# Editing a minibinder against signal peptidase II

The target is signal peptidase II from *Velocimicrobium porci*.

Target sequence: MGGVIMKCLLAIAGIFIGDEKIKQYIEKEKEEGKREEILNGTVLLTKHHNRGAVFNWKQENPQGVLITSCIAFGGVLTLLGQSFVKDSHRIYKLGLSVITGGALSNLYDRIKRGYVVDYFIIQKKPWNRVIFNLSDWCIFIGGALTMLGSLMKKEK

Starting binder: FYHFIAHFYFDLFIKLSKKHGVDPREKLEEAVEIVELVFELMGKEDLSGSAEYLKSKFEEQYREHHN

Predicted complex (target, then binder):
Amino acid sequence: MGGVIMKCLLAIAGIFIGDEKIKQYIEKEKEEGKREEILNGTVLLTKHHNRGAVFNWKQENPQGVLITSCIAFGGVLTLLGQSFVKDSHRIYKLGLSVITGGALSNLYDRIKRGYVVDYFIIQKKPWNRVIFNLSDWCIFIGGALTMLGSLMKKEK
Amino acid sequence: FYHFIAHFYFDLFIKLSKKHGVDPREKLEEAVEIVELVFELMGKEDLSGSAEYLKSKFEEQYREHHN
Repeated sequence: MGGVIMKCLLAIAGIFIGDEKIKQYIEKEKEEGKREEILNGTVLLTKHHNRGAVFNWKQENPQGVLITSCIAFGGVLTLLGQSFVKDSHRIYKLGLSVITGGALSNLYDRIKRGYVVDYFIIQKKPWNRVIFNLSDWCIFIGGALTMLGSLMKKEK
Repeated sequence: FYHFIAHFYFDLFIKLSKKHGVDPREKLEEAVEIVELVFELMGKEDLSGSAEYLKSKFEEQYREHHN
């Protein structure tokens, strides 16, 4: 219990702090929409203010995007809390923690800035349809870990 | 974009379920919940009716894996 909870807390804090520092750098040093190639052209660095991908009403109402983001974050926290009550597999707990760290960074952006800072494009289909930040990848990878952990039996 | 991500997750889920001797249909609701949370927290596309869509997509992929 103790070792797992510490690793989960470190993952949450590390992801949040790390990506918020990156986002602060991007906000300070980059111009919105200006693209720079890196990694031999496999990745484009940019600055993009993501106000939410919504139907008509959410796109024009930032409170709607914030509310749904808060609800989803509450859902992840609920699952994470339940995972410790039920003493789920450590991979499940870690997956949810990684999601939580990325989600916290994105939610913090929406509260503080009114938008999420996205800053790289992967130049390979279909990944090139979306501009990412590292928090998004944490959420994606954390989802995969959570699914793996949900299928693994707890050893006693 | 989210169609691709859903495909990836369900393909992974079905393969891992088989490897661990678990019927993926028994844990489908949890998998759908995880995918819905990921989509909302990433905030890249709006996916209306996502629970029904995700369940339908899973059934399609489950059939593909078994015939």

All structures and effects on binding described here are a model's predictions, not measurements.

## 1. F1S

How does F1S affect binding strength?

Predicted binding increases, so this variant becomes the current lead. The phenylalanine at the binder's tip lay against target W127, V130 and F132, while the small, polar serine finds no lasting partner. Elsewhere, binder L16 reaches target L151, but binder E30 loses its hydrogen bond to target Y92. These contacts do not explain the gain.

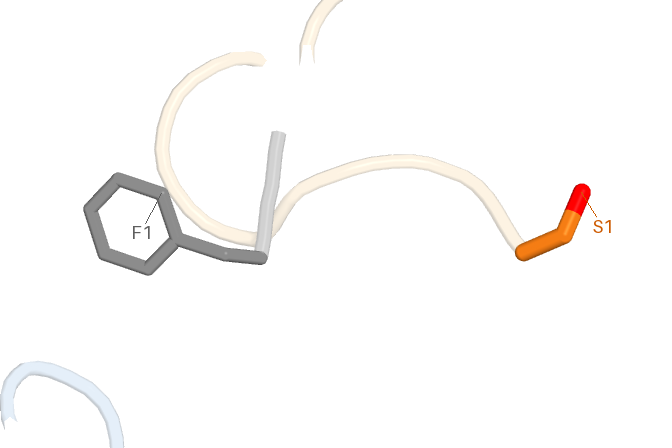
F1S with the old binder overlaid on the new pose, old side chain gray and new orange; target residues, blue in close-ups, are too distant to appear. These views use one predicted model apiece and draw its polar contacts as dashes; the description keeps to bonds found in a majority of the models.

## 2. V38Y and L41M

Is the V38Y, L41M variant a stronger or weaker candidate?

Much weaker, the model suggests, and neither edit is kept. Both sit in the binder's second helix. Methionine keeps the leucine's contacts, while tyrosine extends from the valine's partner, target I139, to F140. The binder's first helix loses some contact with target L151 and M152. The bulky ring may crowd the interface, though its effect is not isolated.

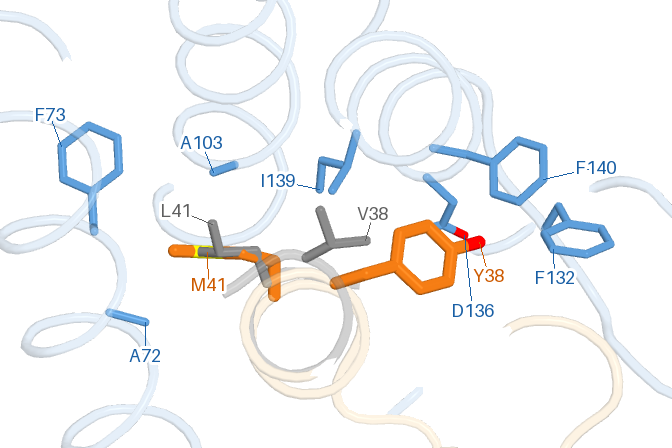
V38Y and L41M among target A72, F73, A103, I139 and F140.

## 3. E40K and K44V

What happens to binding with E40K and K44V?

Modelled binding stays about level, and the current lead stands. Lysine at binder position 40 still lies against target T68 and A72 but lacks the glutamate's hydrogen bond to T68. In the following loop, valine gives up the original lysine's salt bridges to target D118 and D136. These polar links look important, yet the pair of edits carries no clear cost.

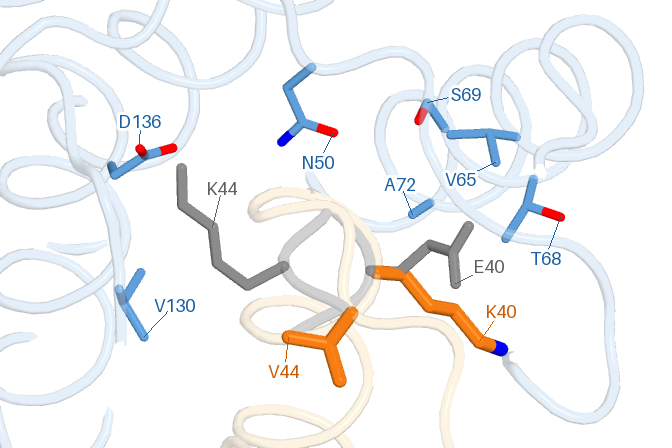
E40K and K44V near target T68, A72, V130 and D136.

## 4. L16M and V38R

Does the L16M, V38R variant gain or lose affinity against the current lead?

It loses a great deal of predicted affinity and is dropped. In the binder's first helix, methionine only grazes target L148 and L151, where leucine sat firmly. Arginine puts a long, charged side chain against the nonpolar target I139 and F140. Either could hurt, but enlarging binder V38 has again accompanied a large loss.

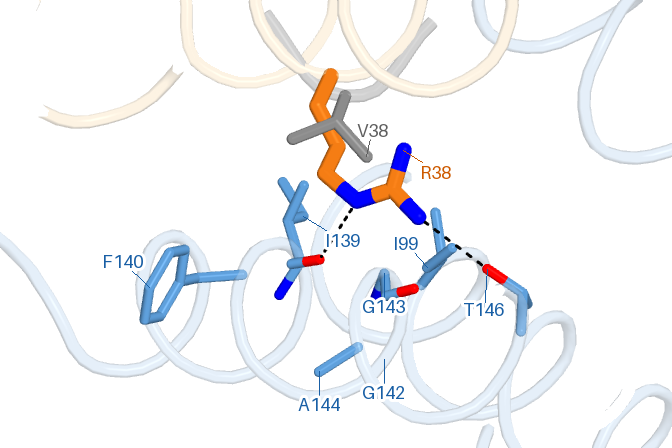
V38R beside target I139, F140 and G143.

## 5. I5M and Q61Y

With I5M and Q61Y, is binding stronger or weaker?

Stronger, by prediction, and both edits enter the current lead. In the first helix, isoleucine touched only target F140, whereas flexible methionine also reaches the rings of W127 and F132. Binder position 61, in the third helix, has no persistent target contact before or after. Binder E30 also regains its hydrogen bond to target Y92, so the credit is hard to assign.

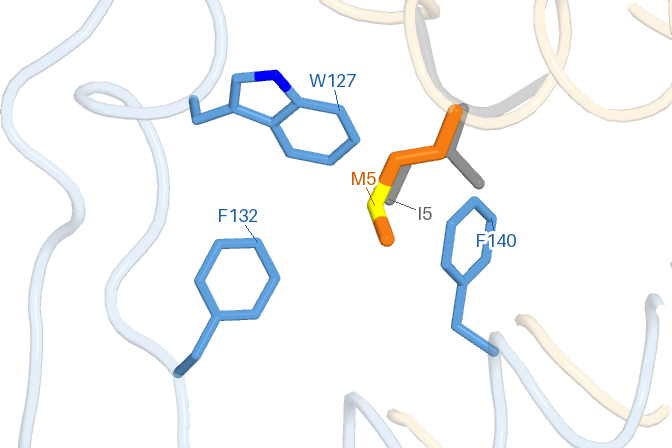
I5M with target W127, F132 and F140.

## 6. Y9V and V38L

Do Y9V and V38L damage the interface?

Yes, predicted binding suffers, and both are discarded. Binder Y9, in the first helix, hydrogen-bonds to the backbone of target F140 and covers G143 and A144. Valine does neither, retaining only nonpolar contact with F140 and M147. Leucine at binder position 38 newly reaches target I99 and G143, which apparently does not compensate and may itself cause crowding.

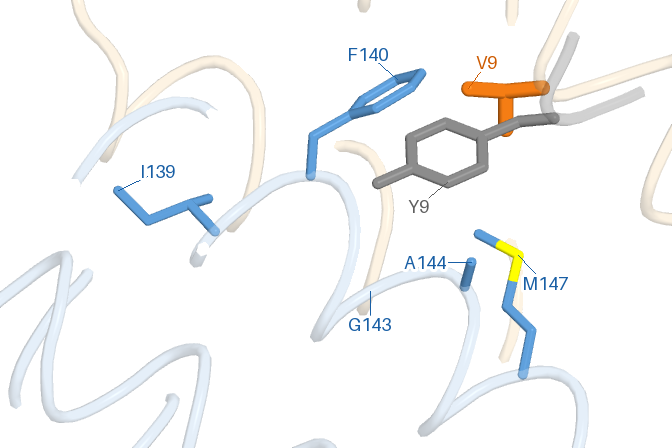
Y9V facing target F140, G143, A144 and M147.

## 7. L41V and E45D

What is the impact of L41V and E45D?

Computed binding strength is essentially unaffected, so the current lead stays. The shorter valine loses target F73 but keeps A72, A103, I139 and a backbone hydrogen bond to N106. In the binder's loop, aspartate stays near target A53 and adds a hydrogen bond to its backbone. The pocket around binder position 41 seems to accept a smaller hydrophobic residue.

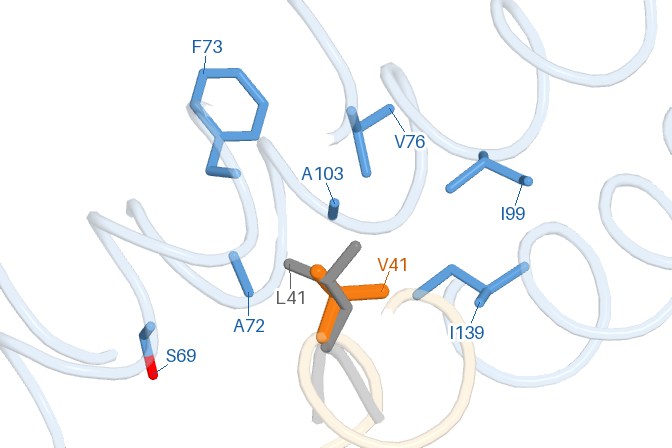
L41V among target A72, F73, A103 and I139.

## 8. F8W and Y9D

Would F8W with Y9D make a stronger or weaker candidate?

Weaker, the prediction says, so neither is retained. Tryptophan meets target F140 as the phenylalanine did. Aspartate loses the tyrosine's hydrogen bond and its contacts with target G143, A144 and M147. A short, charged group suits this nonpolar surface poorly, making Y9D the likelier cause.

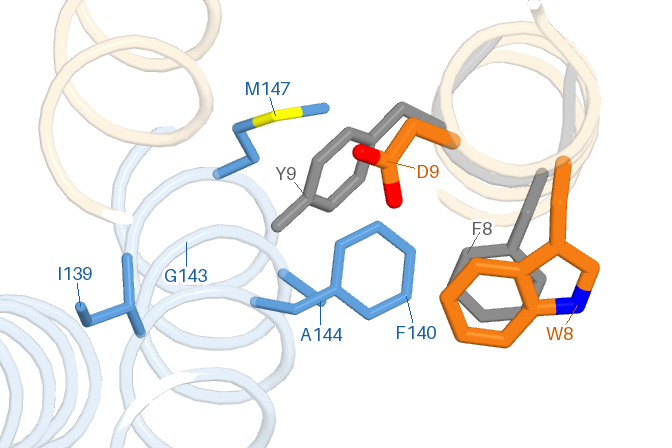
F8W and Y9D near target F140, G143, A144 and M147.

## 9. M5A

What happens to binding if M5A is introduced alone?

Predicted binding stays put, and the current lead keeps its methionine. Alanine still touches target W127 and F140 but no longer reaches F132. The long side chain therefore looks dispensable, which casts doubt on its extra reach as the explanation for variant 5.

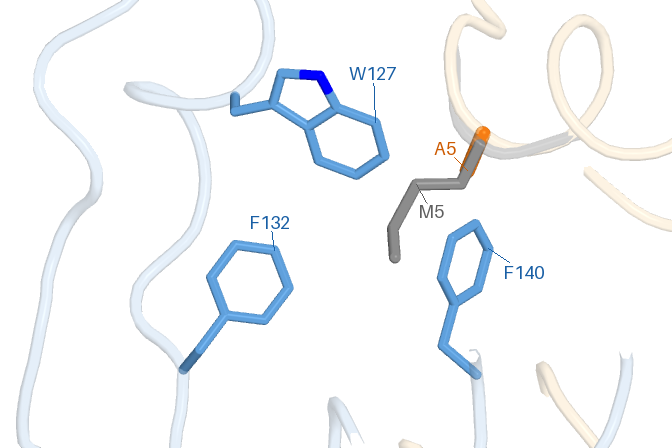
M5A with target W127, F132 and F140.

## 10. F4P and E40Q

Does the F4P, E40Q variant gain or lose affinity?

Neither: computed affinity is roughly conserved, and the edits are left behind. Proline keeps target P126 and W127 but loses V130, and it may be tolerated because it sits at the start of the first helix. Glutamine retains target A72 while losing T68, again suggesting that the glutamate's hydrogen bond is optional.

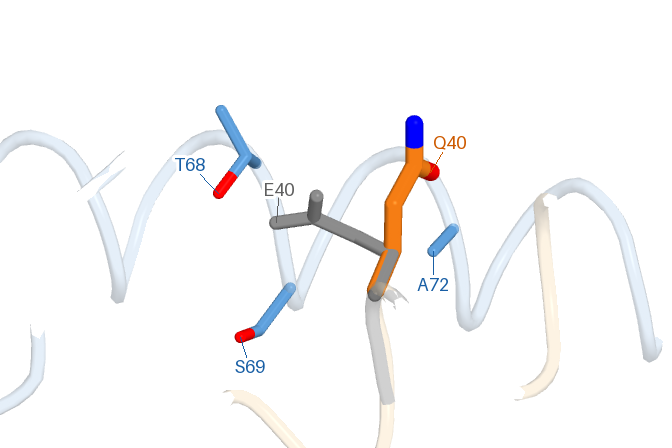
E40Q near target T68, S69 and A72.

## 11. L41F and E45S

Stronger or weaker with L41F and E45S?

About equal in the model, so the current lead is unchanged. Phenylalanine keeps the leucine's partners and adds target V76 and I99. Serine only brushes target A53, which the glutamate contacted. The pocket at binder position 41 evidently has room for a ring, with no clear reward for filling it.

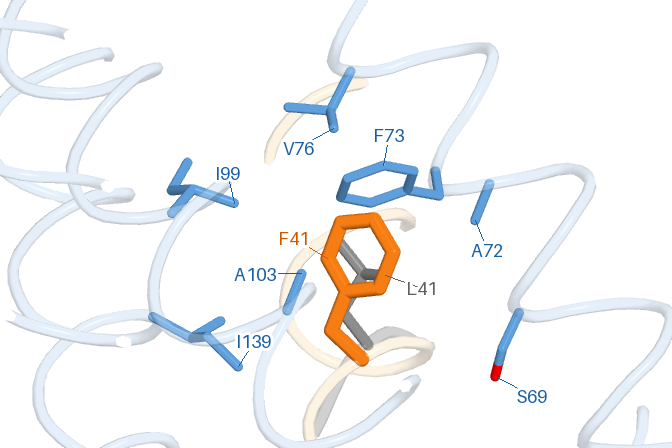
L41F among target A72, F73, V76, I99, A103 and I139.

## 12. L28E and E33L

Do L28E and E33L harm the interface?

No, they are predicted to benefit binding, and both join the current lead. In the second helix, position 28 stays clear of the target, while position 33 meets target L79 before and after. Leucine is a more natural partner for L79, and glutamate may better suit a site away from the interface. The contacts are unchanged, so they cannot show which edit helps.

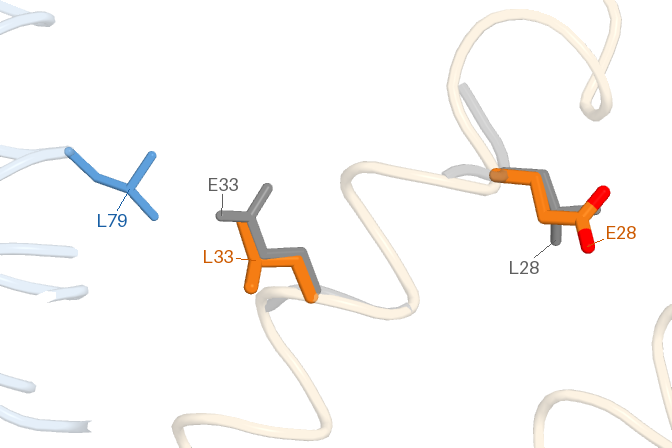
L28E and E33L, with target L79.

## 13. F8I and R25E

How do F8I and R25E change binding strength?

Predicted strength hardly moves, and neither is adopted. Isoleucine keeps target F140 and adds W127, so binder position 8 appears not to need an aromatic ring. The charge reversal at position 25, in the second helix, involves no stable target contact.

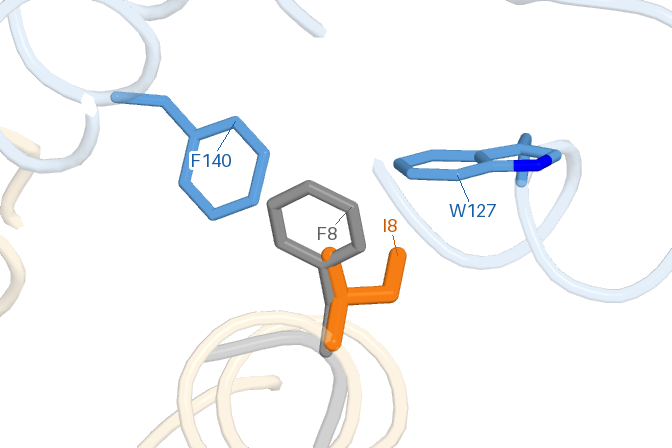
F8I beside target W127 and F140.

## 14. Y2P and A51V

Is the Y2P, A51V variant a stronger or weaker candidate?

It seems equivalent in the model and does not replace the current lead. Near the binder's tip, proline largely gives up the tyrosine's contact with target R129. In the third helix, valine reaches target F55, which alanine did not. These changes may be minor, or they may cancel.

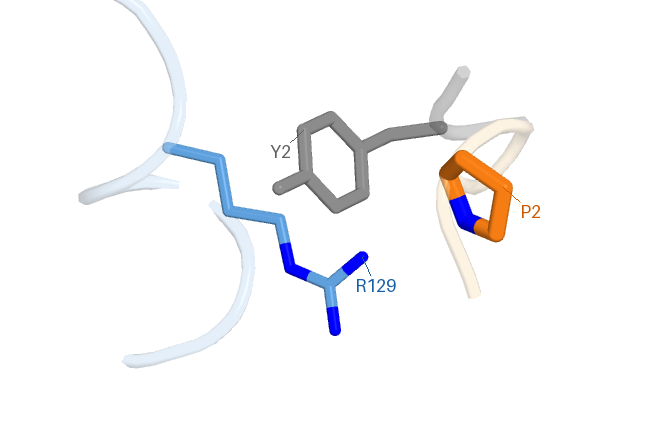
Y2P near target R129.

## 15. L33K and L37A

What do L33K and L37A do to binding?

Modelled binding stays much the same, and the current lead remains. Lysine lets go of target L79. One helical turn along, alanine only skims target A72 and V76, where leucine covered both and G75. This nonpolar patch seems to contribute little, weakening the case that the L79 contact drove variant 12.

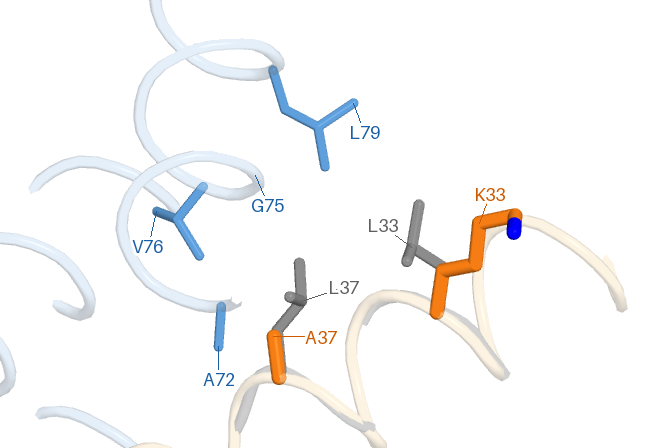
L33K and L37A opposite target A72, G75, V76 and L79.

## 16. Y2L and L37D

Is affinity gained or lost with Y2L and L37D?

Predicted affinity is about the same, and neither edit is carried forward. Leucine takes over the tyrosine's contact with target R129. Aspartate stays against target A72 and V76 but loses G75. Tolerance of a charge here suggests that binder position 37 is partly exposed to solvent.

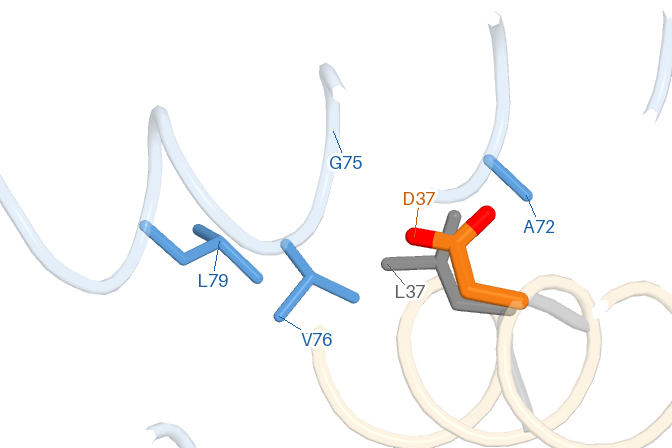
L37D beside target A72, G75, V76 and L79.

## 17. Y9N and K44P

Is binding stronger or weaker with Y9N and K44P?

Far weaker, as computed, and both are set aside. Asparagine loses the tyrosine's hydrogen bond to target F140 and its cover of G143 and A144. Proline removes the salt bridges to target D118 and D136. Since valine was tolerated at binder position 44, the likelier causes are the missing tyrosine and proline's restriction of the loop backbone.

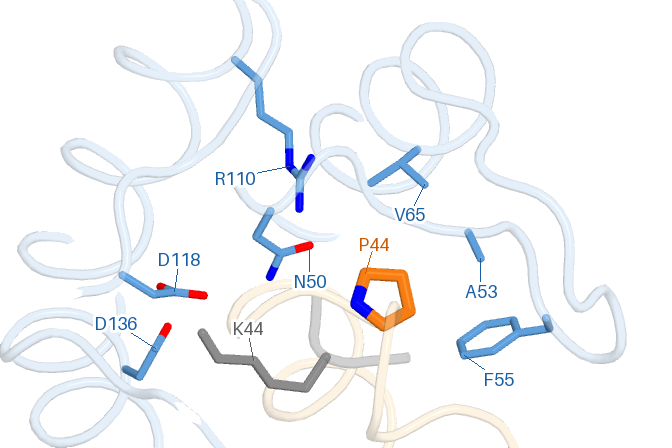
K44P near target A53, V65, R110, D118 and D136.

## 18. A31V and M42N

Do A31V and M42N damage the interface?

Yes, binding is predicted to suffer, so the current lead stays. In the second helix, valine presses against target M147, which alanine only grazed. Asparagine keeps the methionine's partners, target D136 and I139, and adds F140, while binder F8 loses F140. A polar amide beside these nonpolar side chains, or extra bulk at position 31, may unsettle the fit.

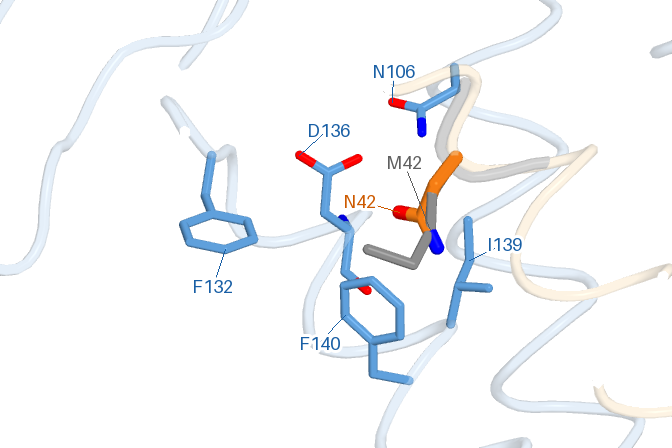
M42N near target D136, I139 and F140.

## The final design

The best design is variant 12, carrying F1S, I5M, L28E, E33L and Q61Y. It is predicted to bind far better than the starting binder, with a confidently modelled interface.

Final binder: SYHFMAHFYFDLFIKLSKKHGVDPREKEEEAVLIVELVFELMGKEDLSGSAEYLKSKFEEYYREHHN

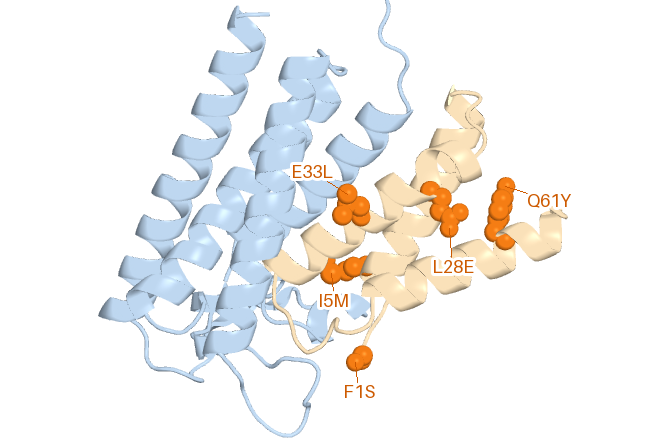
The final complex, target pale blue and binder pale orange, with side chains changed from the start as orange spheres.

## What this target wants from a binder

The predictions favor two helices laid against the target's largely nonpolar stretch from I139 to L151. Its clearest preferences appear to be tyrosine at binder position 9, spanning target G143 and A144 and hydrogen-bonding to F140's backbone, and a compact valine at position 38, against target I139. Every variant replacing either fared worse, although each carried a second edit.

Binder L12, F13 and L16 extend the hydrophobic contact toward target L151, but only L16 was varied. Binder position 41 accepts hydrophobic side chains from valine to phenylalanine. Positions 2, 4, 5, 8, 33, 37, 40 and 45 look permissive, position 1 needs no ring, and even the salt bridges of binder K44 appear dispensable.

The predictions argue against shrinking Y9 or enlarging V38 in the binder. Less certainly, they disfavor K44P, L16M and the pairing of A31V with M42N. Added contacts alone are a poor guide to a better predicted binder.